The target is a DUF3572 family protein from Sphingomonadales.

Target sequence (residues written without a prefix): MDPILALRALTEILSDETMRGRFLDLTGYDPATLRARAGEPDVANAVASFLNGHEPDLLAIARALDVKPEALAR

Starting antibody Fv (heavy chain H: and light chain L:, each numbered sequentially): VH: QVQLQESGPGLVKPSETLSLTCTVSGGSISGYLWSWIRQPPGKGLEWIGYISSSGNTNYNPSLKSRVTISVDTSKKQFSLKLSSVTAADTAVYYCARLPYDYTLELESIWGQGTMVTVSS VL: QSALTQPASVSGSPGQSITISCTGTSSDVVNIDYVSWYQQHPGKAPKFMIYDASNRPSGVSNRFSGSKSGNTASLTISGLQAEDEADYYCSSDDSSGNFAFGGGTKLTVL

All structures and binding effects here come from computation rather than measurement.

## Variant 1

H:S30 in CDR-H1 hydrogen-bonds to R8 through its backbone. What does H:S30->L do to binding?

Result: The variant is a better predicted binder and becomes the working design. The leucine gives up that bond and rests against L65, so the gain probably comes from hydrophobic contact.

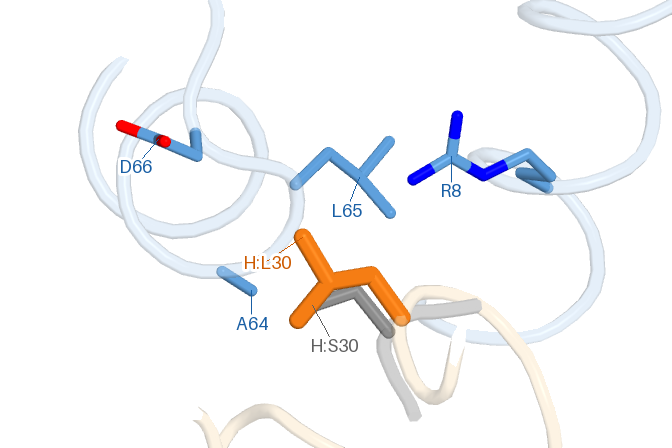
H:S30->L near R8 and L65, with the old side chain gray, the new one orange and target residues blue. Here and below, any dashes link polar atoms that lie close in one sampled model; the text counts only contacts that most of the models share.

## Variant 2

H:Y32 grazes T11 and E12, H:L33 lies against T11, and H:S53 in CDR-H2 hydrogen-bonds to E12. How do H:Y32->W, H:L33->S and H:S53->R fare together?

Result: Predicted binding is far weaker, with no reliable pose. Crowding near E12 is possible, but no single substitution can be blamed.

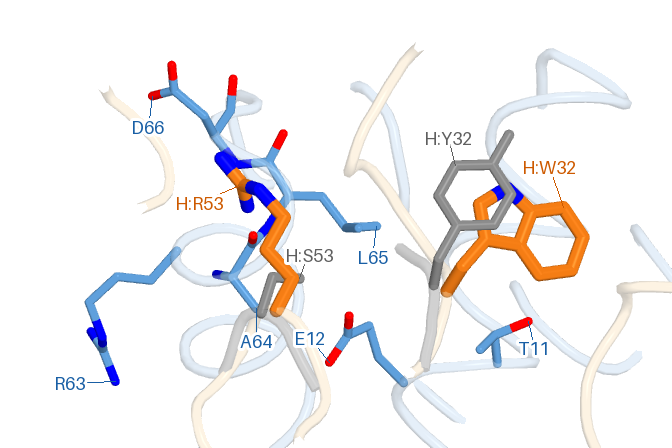
H:S53->R and H:Y32->W overlaid on the earlier pose, near T11, E12 and A64.

## Variant 3

H:L30 touches L65, while H:S53 bonds to E12 through both backbone and side chain. What follows from H:L30->G and H:S53->G?

Result: This variant scores above the working design and replaces it. H:G30 recovers the backbone bond to R8, H:G53 keeps the one to E12, and H:S52 gains a bond to S15. Glycine may let the loops settle closer to the target helix.

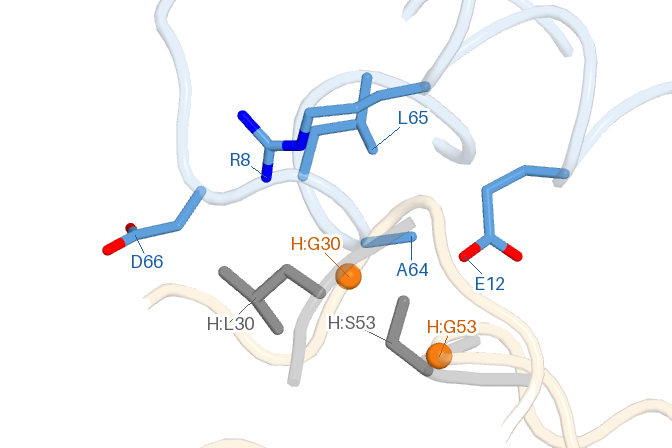
H:L30->G and H:S53->G near R8, E12 and L65.

## Variant 4

H:G53 and H:S54 both hydrogen-bond to E12. What happens with H:G53->H and H:S54->E?

Result: The pair is predicted to bind far worse, and its placement is uncertain. Histidine may be too bulky here, and glutamate may repel E12.

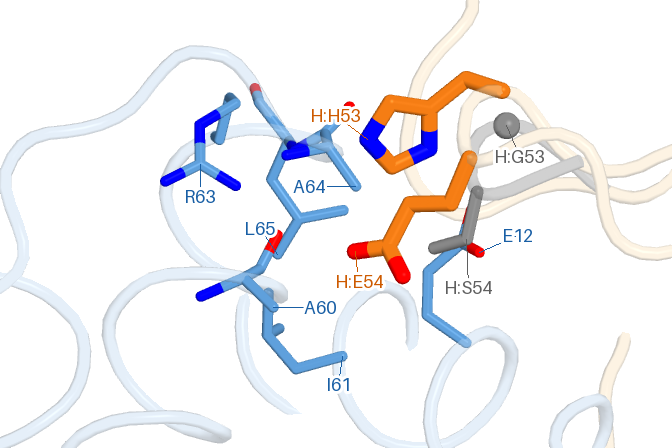
H:S54->E and H:G53->H overlaid on the earlier pose, near E12 and A64.

## Variant 5

The H:G31 backbone bonds to E12, H:Y32 leans on R8, and H:Y102 in CDR-H3 contacts L14. What is the effect of H:G31->I, H:Y32->W and H:Y102->D?

Result: The variant scores far below the working design and yields no dependable complex. Added bulk in CDR-H1 or a charge beside hydrophobic L14 could be responsible.

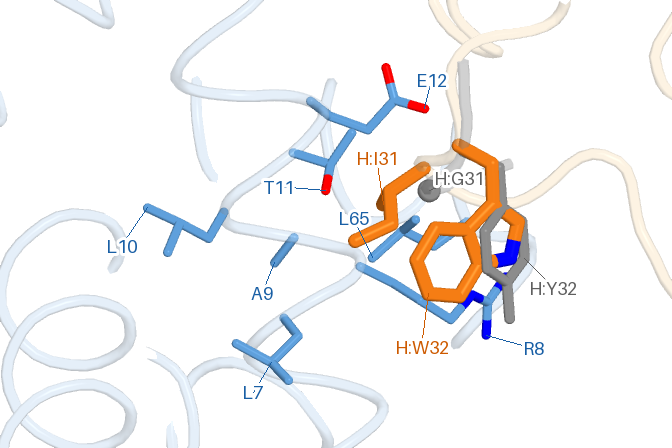
H:G31->I and H:Y32->W overlaid on the earlier pose, near R8, T11 and E12.

## Variant 6

H:Y32 lies against R8, and L:Y34 in CDR-L1 against R35. How does binding respond to H:Y32->D and L:Y34->L?

Result: It is predicted to be weaker. H:D32 leaves R8 and only brushes T11 and E12, while L:L34 hardly reaches R35. Although H:N56 gains a bond to the E12 backbone, the lost contact between aromatic rings and arginines probably matters more.

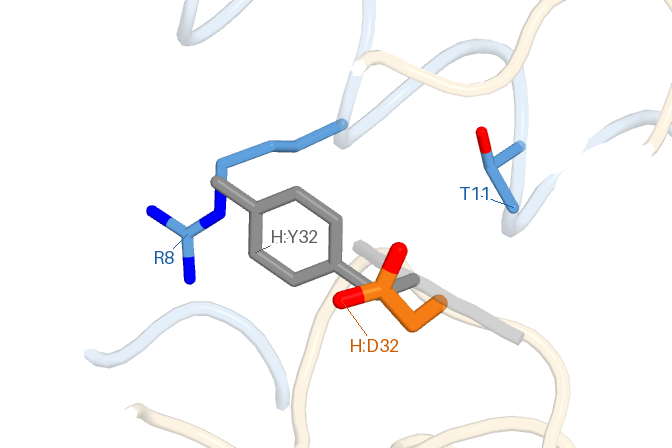
H:Y32->D near R8 and T11.

## Variant 7

In CDR-H3, H:D101 skims R35 and H:T103 skims T11, while L:S95 in CDR-L3 has no lasting contact. What do H:D101->P, H:T103->L and L:S95->D bring?

Result: Predicted binding is stronger, and all three enter the working design. The pose shifts: H:P101 rests on R35, H:L103 meets L14 and makes a backbone bond to T11, and the L:D95 backbone bonds to R20. H:Y50 engages S15 and H:N56 bonds to the E12 backbone, while H:S52 loses its S15 bond and H:Y102 leaves L14. Better nonpolar packing may help, as may an acid near R20, but their shares cannot be separated.

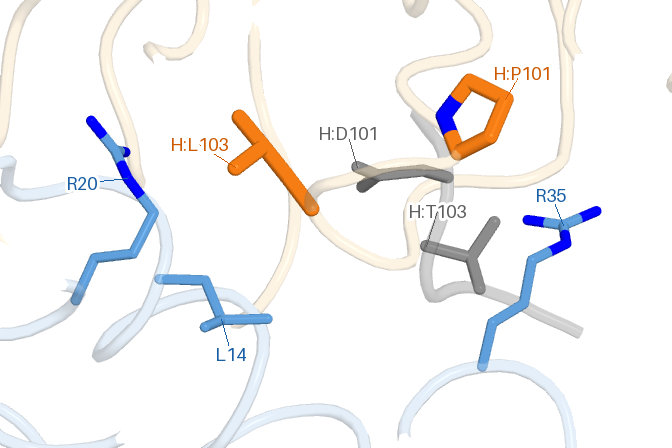
H:T103->L and H:D101->P near L14, R20 and R35, with the old binder overlaid on the new pose.

## Variant 8

H:G53 bonds to E12 through its backbone. What does restoring serine alone, H:G53->S, do?

Result: The variant is a far poorer predicted binder. Serine bonds to E12 and the A64 backbone, but H:Y50 no longer packs against S15, and the bonds from H:N56 to E12 and L:D95 to R20 disappear. Even a small side chain seems to unsettle the wider interface.

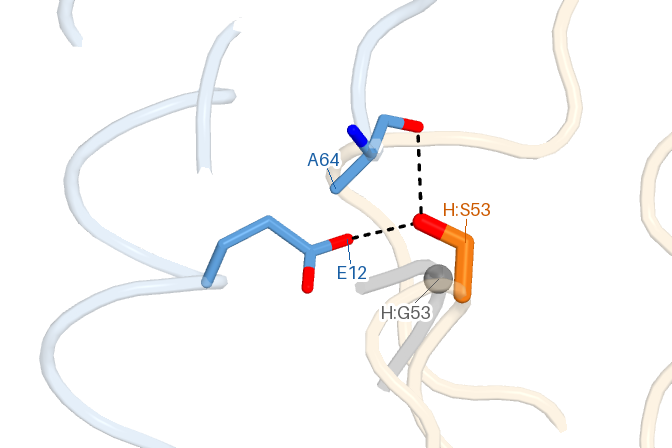
H:G53->S near E12 and A64.

## Variant 9

H:G31 also makes a backbone bond to E12. How much does a methyl group, H:G31->A, change?

Result: It scores far below the working design. Alanine touches R8 but loses the E12 bond, and L:D95 loses its bond to R20. The close approach to E12 probably requires glycine.

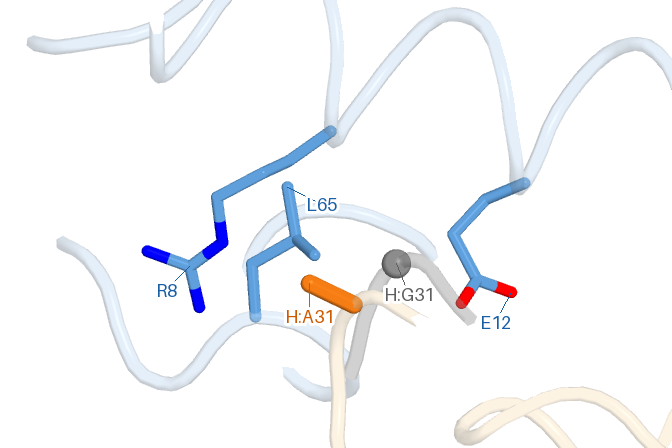
H:G31->A near R8, E12 and L65.

## Variant 10

H:S28 in CDR-H1 grazes R8, H:L33 rests on T11, and H:G53 bonds to E12. Where do H:S28->N, H:L33->Q and H:G53->W lead?

Result: This combination is predicted to bind far worse. H:N28 contacts R8, H:Q33 bonds to S15, and H:W53 retains the backbone bond to E12. However, H:Y50 loses S15 and H:N56 its E12 bond. The resemblance to variant 8 suggests that bulk at H:53 contributes.

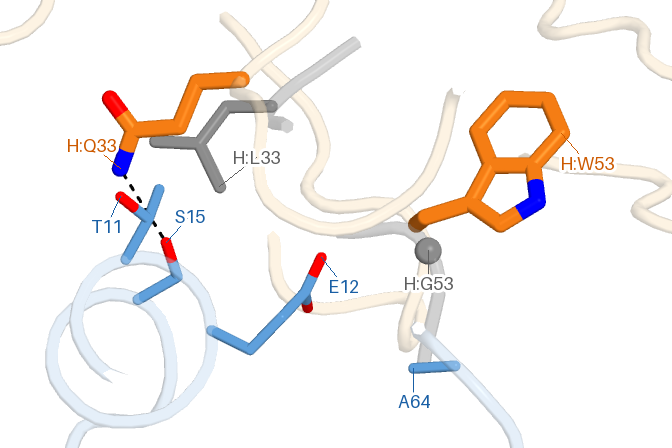
H:L33->Q and H:G53->W near T11, E12, S15 and A64.

## Variant 11

H:P101 sits against R35, and H:L103 contacts L14 and bonds to T11. What comes of H:P101->L and H:L103->I?

Result: Predicted binding is weaker. H:L101 reaches P31 and makes a backbone bond to R35, but H:I103 merely packs against T11, and H:L104 leaves L10 and L14. Proline's rigidity or leucine's shape may be what seats the loop on this hydrophobic patch.

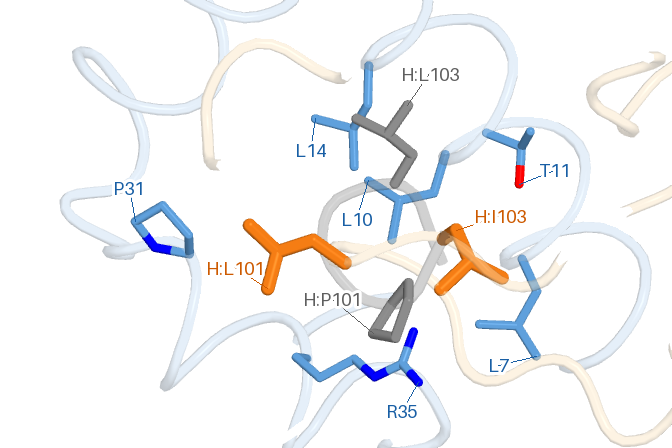
H:L103->I and H:P101->L near T11, L14, P31 and R35, with the old binder overlaid on the new pose.

## Variant 12

H:S28 has only slight contact with R8, to which the H:G30 backbone bonds. How do H:S28->G and H:G30->S compare?

Result: They make a far poorer predicted binder. H:G28 has no stable contact, and H:S30 trades R8 for L65 and the A64 backbone. H:E105 gains a salt bridge to R8, but L:D95 loses its R20 bond. The contacts do not clearly explain so large a drop.

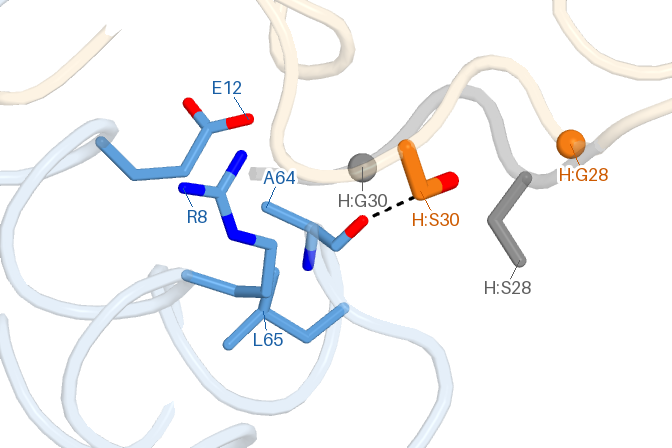
H:G30->S and H:S28->G near R8, A64 and L65.

## Variant 13

H:L33 contacts T11, H:L103 engages T11 and L14, and the L:S96 backbone bonds to R20. What happens with the more polar H:L33->Q, H:L103->N and L:S96->D?

Result: The variant is predicted to bind worse, in a shifted pose. H:Q33 bonds to S15, which H:Y50 leaves, while H:N103 only brushes L7 and L:D96 hardly meets R20. Asparagine is probably a poor partner for L14, though the other substitutions may contribute.

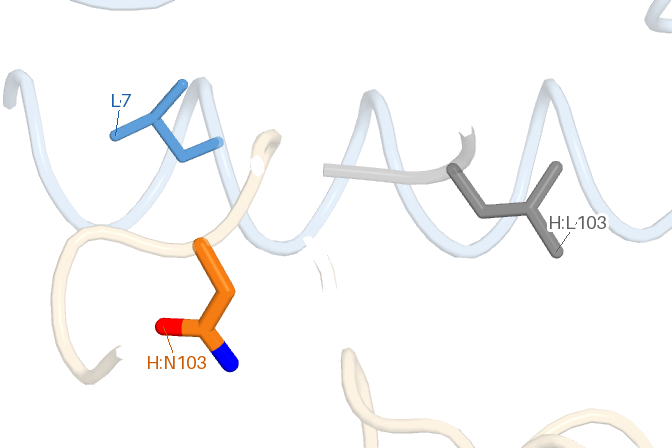
H:L103->N near L7, with the old binder overlaid on the new pose.

## Variant 14

H:Y102 now rests on P31, and H:L106 grazes R35. What do H:Y102->F and H:L106->H do?

Result: They score below the working design. Phenylalanine keeps the P31 contact, and histidine has no consistent partner. H:L104 leaves L10 and L14, and L:D95 loses its R20 bond, suggesting an indirect effect on how CDR-H3 sits.

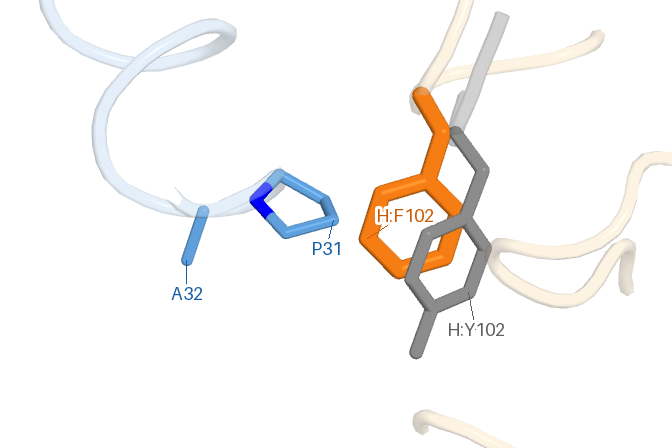
H:Y102->F near P31 and A32.

## Variant 15

H:S28 skims R8, H:S52 bonds to E12, and H:L103 engages T11 and L14. How do the conservative H:S28->T, H:S52->A and H:L103->I perform?

Result: The variant is a poorer predicted binder. H:T28 still skims R8, H:A52 lacks the hydroxyl to bond to E12, and H:I103 only grazes T11. H:Y102 picks up L14, L34 and R35, but H:L104 leaves L10 and L14 as in variant 11. Isoleucine's branching near the backbone may fit poorly.

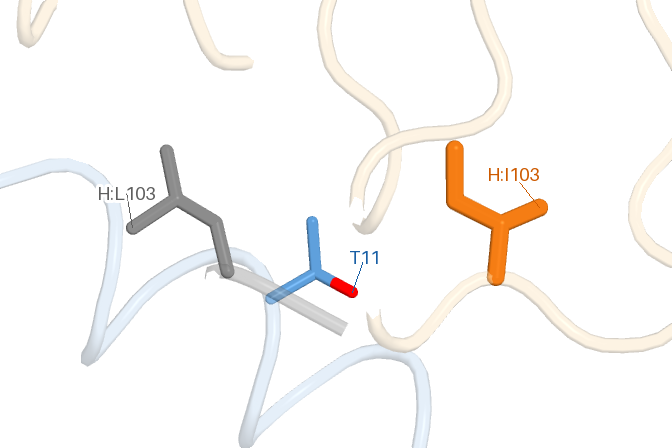
H:L103->I near T11, with the old binder overlaid on the new pose.

## Variant 16

H:G31 and H:S52 both bond to E12, and L:G97 brushes R20. What is the outcome of H:G31->E, H:S52->H and L:G97->Q?

Result: Predicted binding is far weaker, and no trustworthy pose emerges. Since even alanine is costly at H:31, a larger residue sharing E12's charge is a likely contributor.

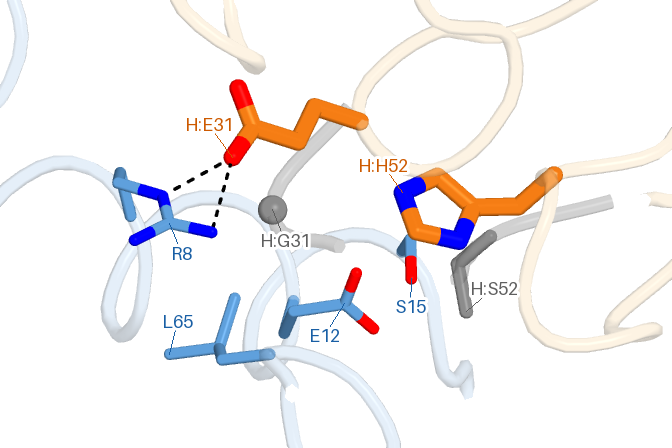
H:G31->E and H:S52->H near R8, E12 and S15.

## Variant 17

H:S28 lightly touches R8, and the L:D95 backbone bonds to R20. What changes with H:S28->R and L:D95->E?

Result: The variant scores about level with the working design, which stays in place. H:R28 bonds to the L65 backbone, L:E95 keeps the R20 bond and reaches P31, and H:L104 gains a backbone bond to R8. Both positions seem to have room for longer side chains, without a net benefit.

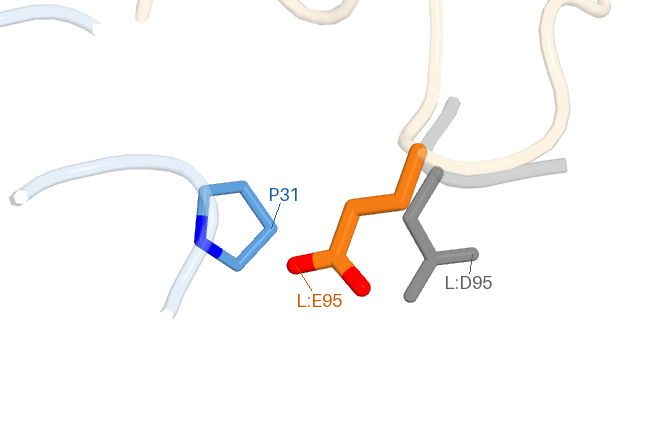
L:D95->E near P31.

## Variant 18

H:N56 bonds to S15 and the E12 backbone while lying against S15 and D16. L:Y34 rests on R35, and L:S96 bonds to R20. How do H:N56->Q, L:Y34->G and L:S96->F fare?

Result: Together they are predicted to bind far worse. H:Q56 still touches S15 and D16 but loses its hydrogen bonds, perhaps because it is too long. L:G34 and L:F96 scarcely reach R35 and R20, so the cost may be spread across the interface.

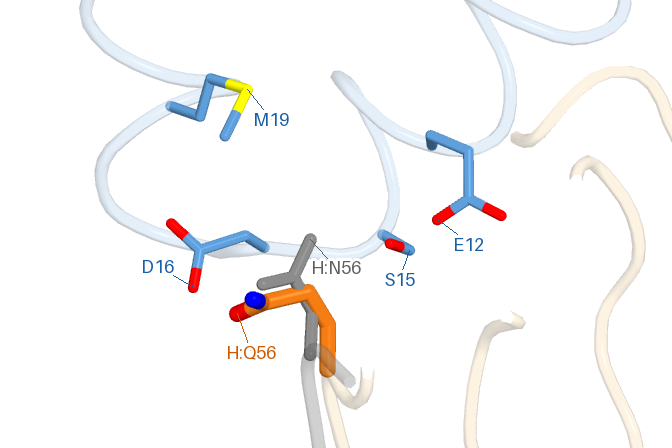
H:N56->Q near E12, S15 and D16.

## What the predictions favor

The best design is variant 7, which carries H:S30->G, H:S53->G, H:D101->P, H:T103->L and L:S95->D. It is a far better predicted binder than the starting antibody, with a confidently modelled interface.

Final sequence: VH: QVQLQESGPGLVKPSETLSLTCTVSGGSIGGYLWSWIRQPPGKGLEWIGYISGSGNTNYNPSLKSRVTISVDTSKKQFSLKLSSVTAADTAVYYCARLPYPYLLELESIWGQGTMVTVSS VL: QSALTQPASVSGSPGQSITISCTGTSSDVVNIDYVSWYQQHPGKAPKFMIYDASNRPSGVSNRFSGSKSGNTASLTISGLQAEDEADYYCSSDDDSGNFAFGGGTKLTVL

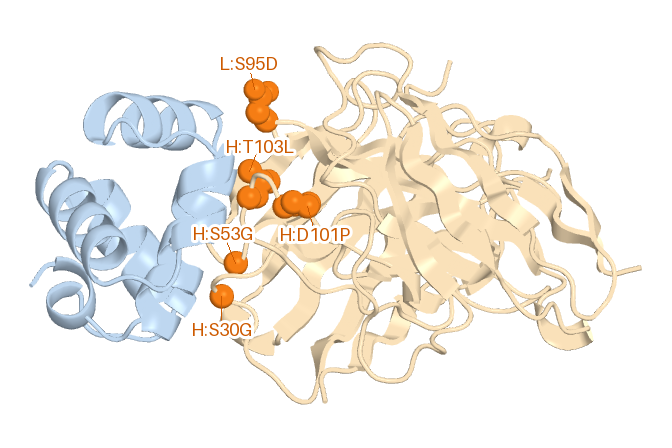
The final complex, with the target pale blue, the binder pale orange and side chains that differ from the start as orange spheres.

Around R8, E12 and S15, the predictions favor a close approach by small residues. The clearest evidence is for glycine at H:31 and H:53, whose backbones bond to E12. H:G30 bonds to R8, though its contribution is never isolated. H:S52, H:S54 and H:N56 supply short hydrogen-bonding side chains, with H:Y50 against S15 and H:L33 against T11.

On the hydrophobic patch at L10 and L14, the favored arrangement uses leucines at H:103 and H:104, with H:Y102 on P31. R35 takes packing from H:P101 and L:Y34 and a salt bridge from L:D52. R20 is held by the backbones of L:95, where either acidic residue appears acceptable, and L:S96.

The predictions argue against any side chain at H:31 or H:53 and, less directly, against bulk or negative charge beside E12, isoleucine or asparagine at H:103, and removing the ring at L:34. A new local contact is no sure gain when it costs the binder its hold on L14, S15 or R20.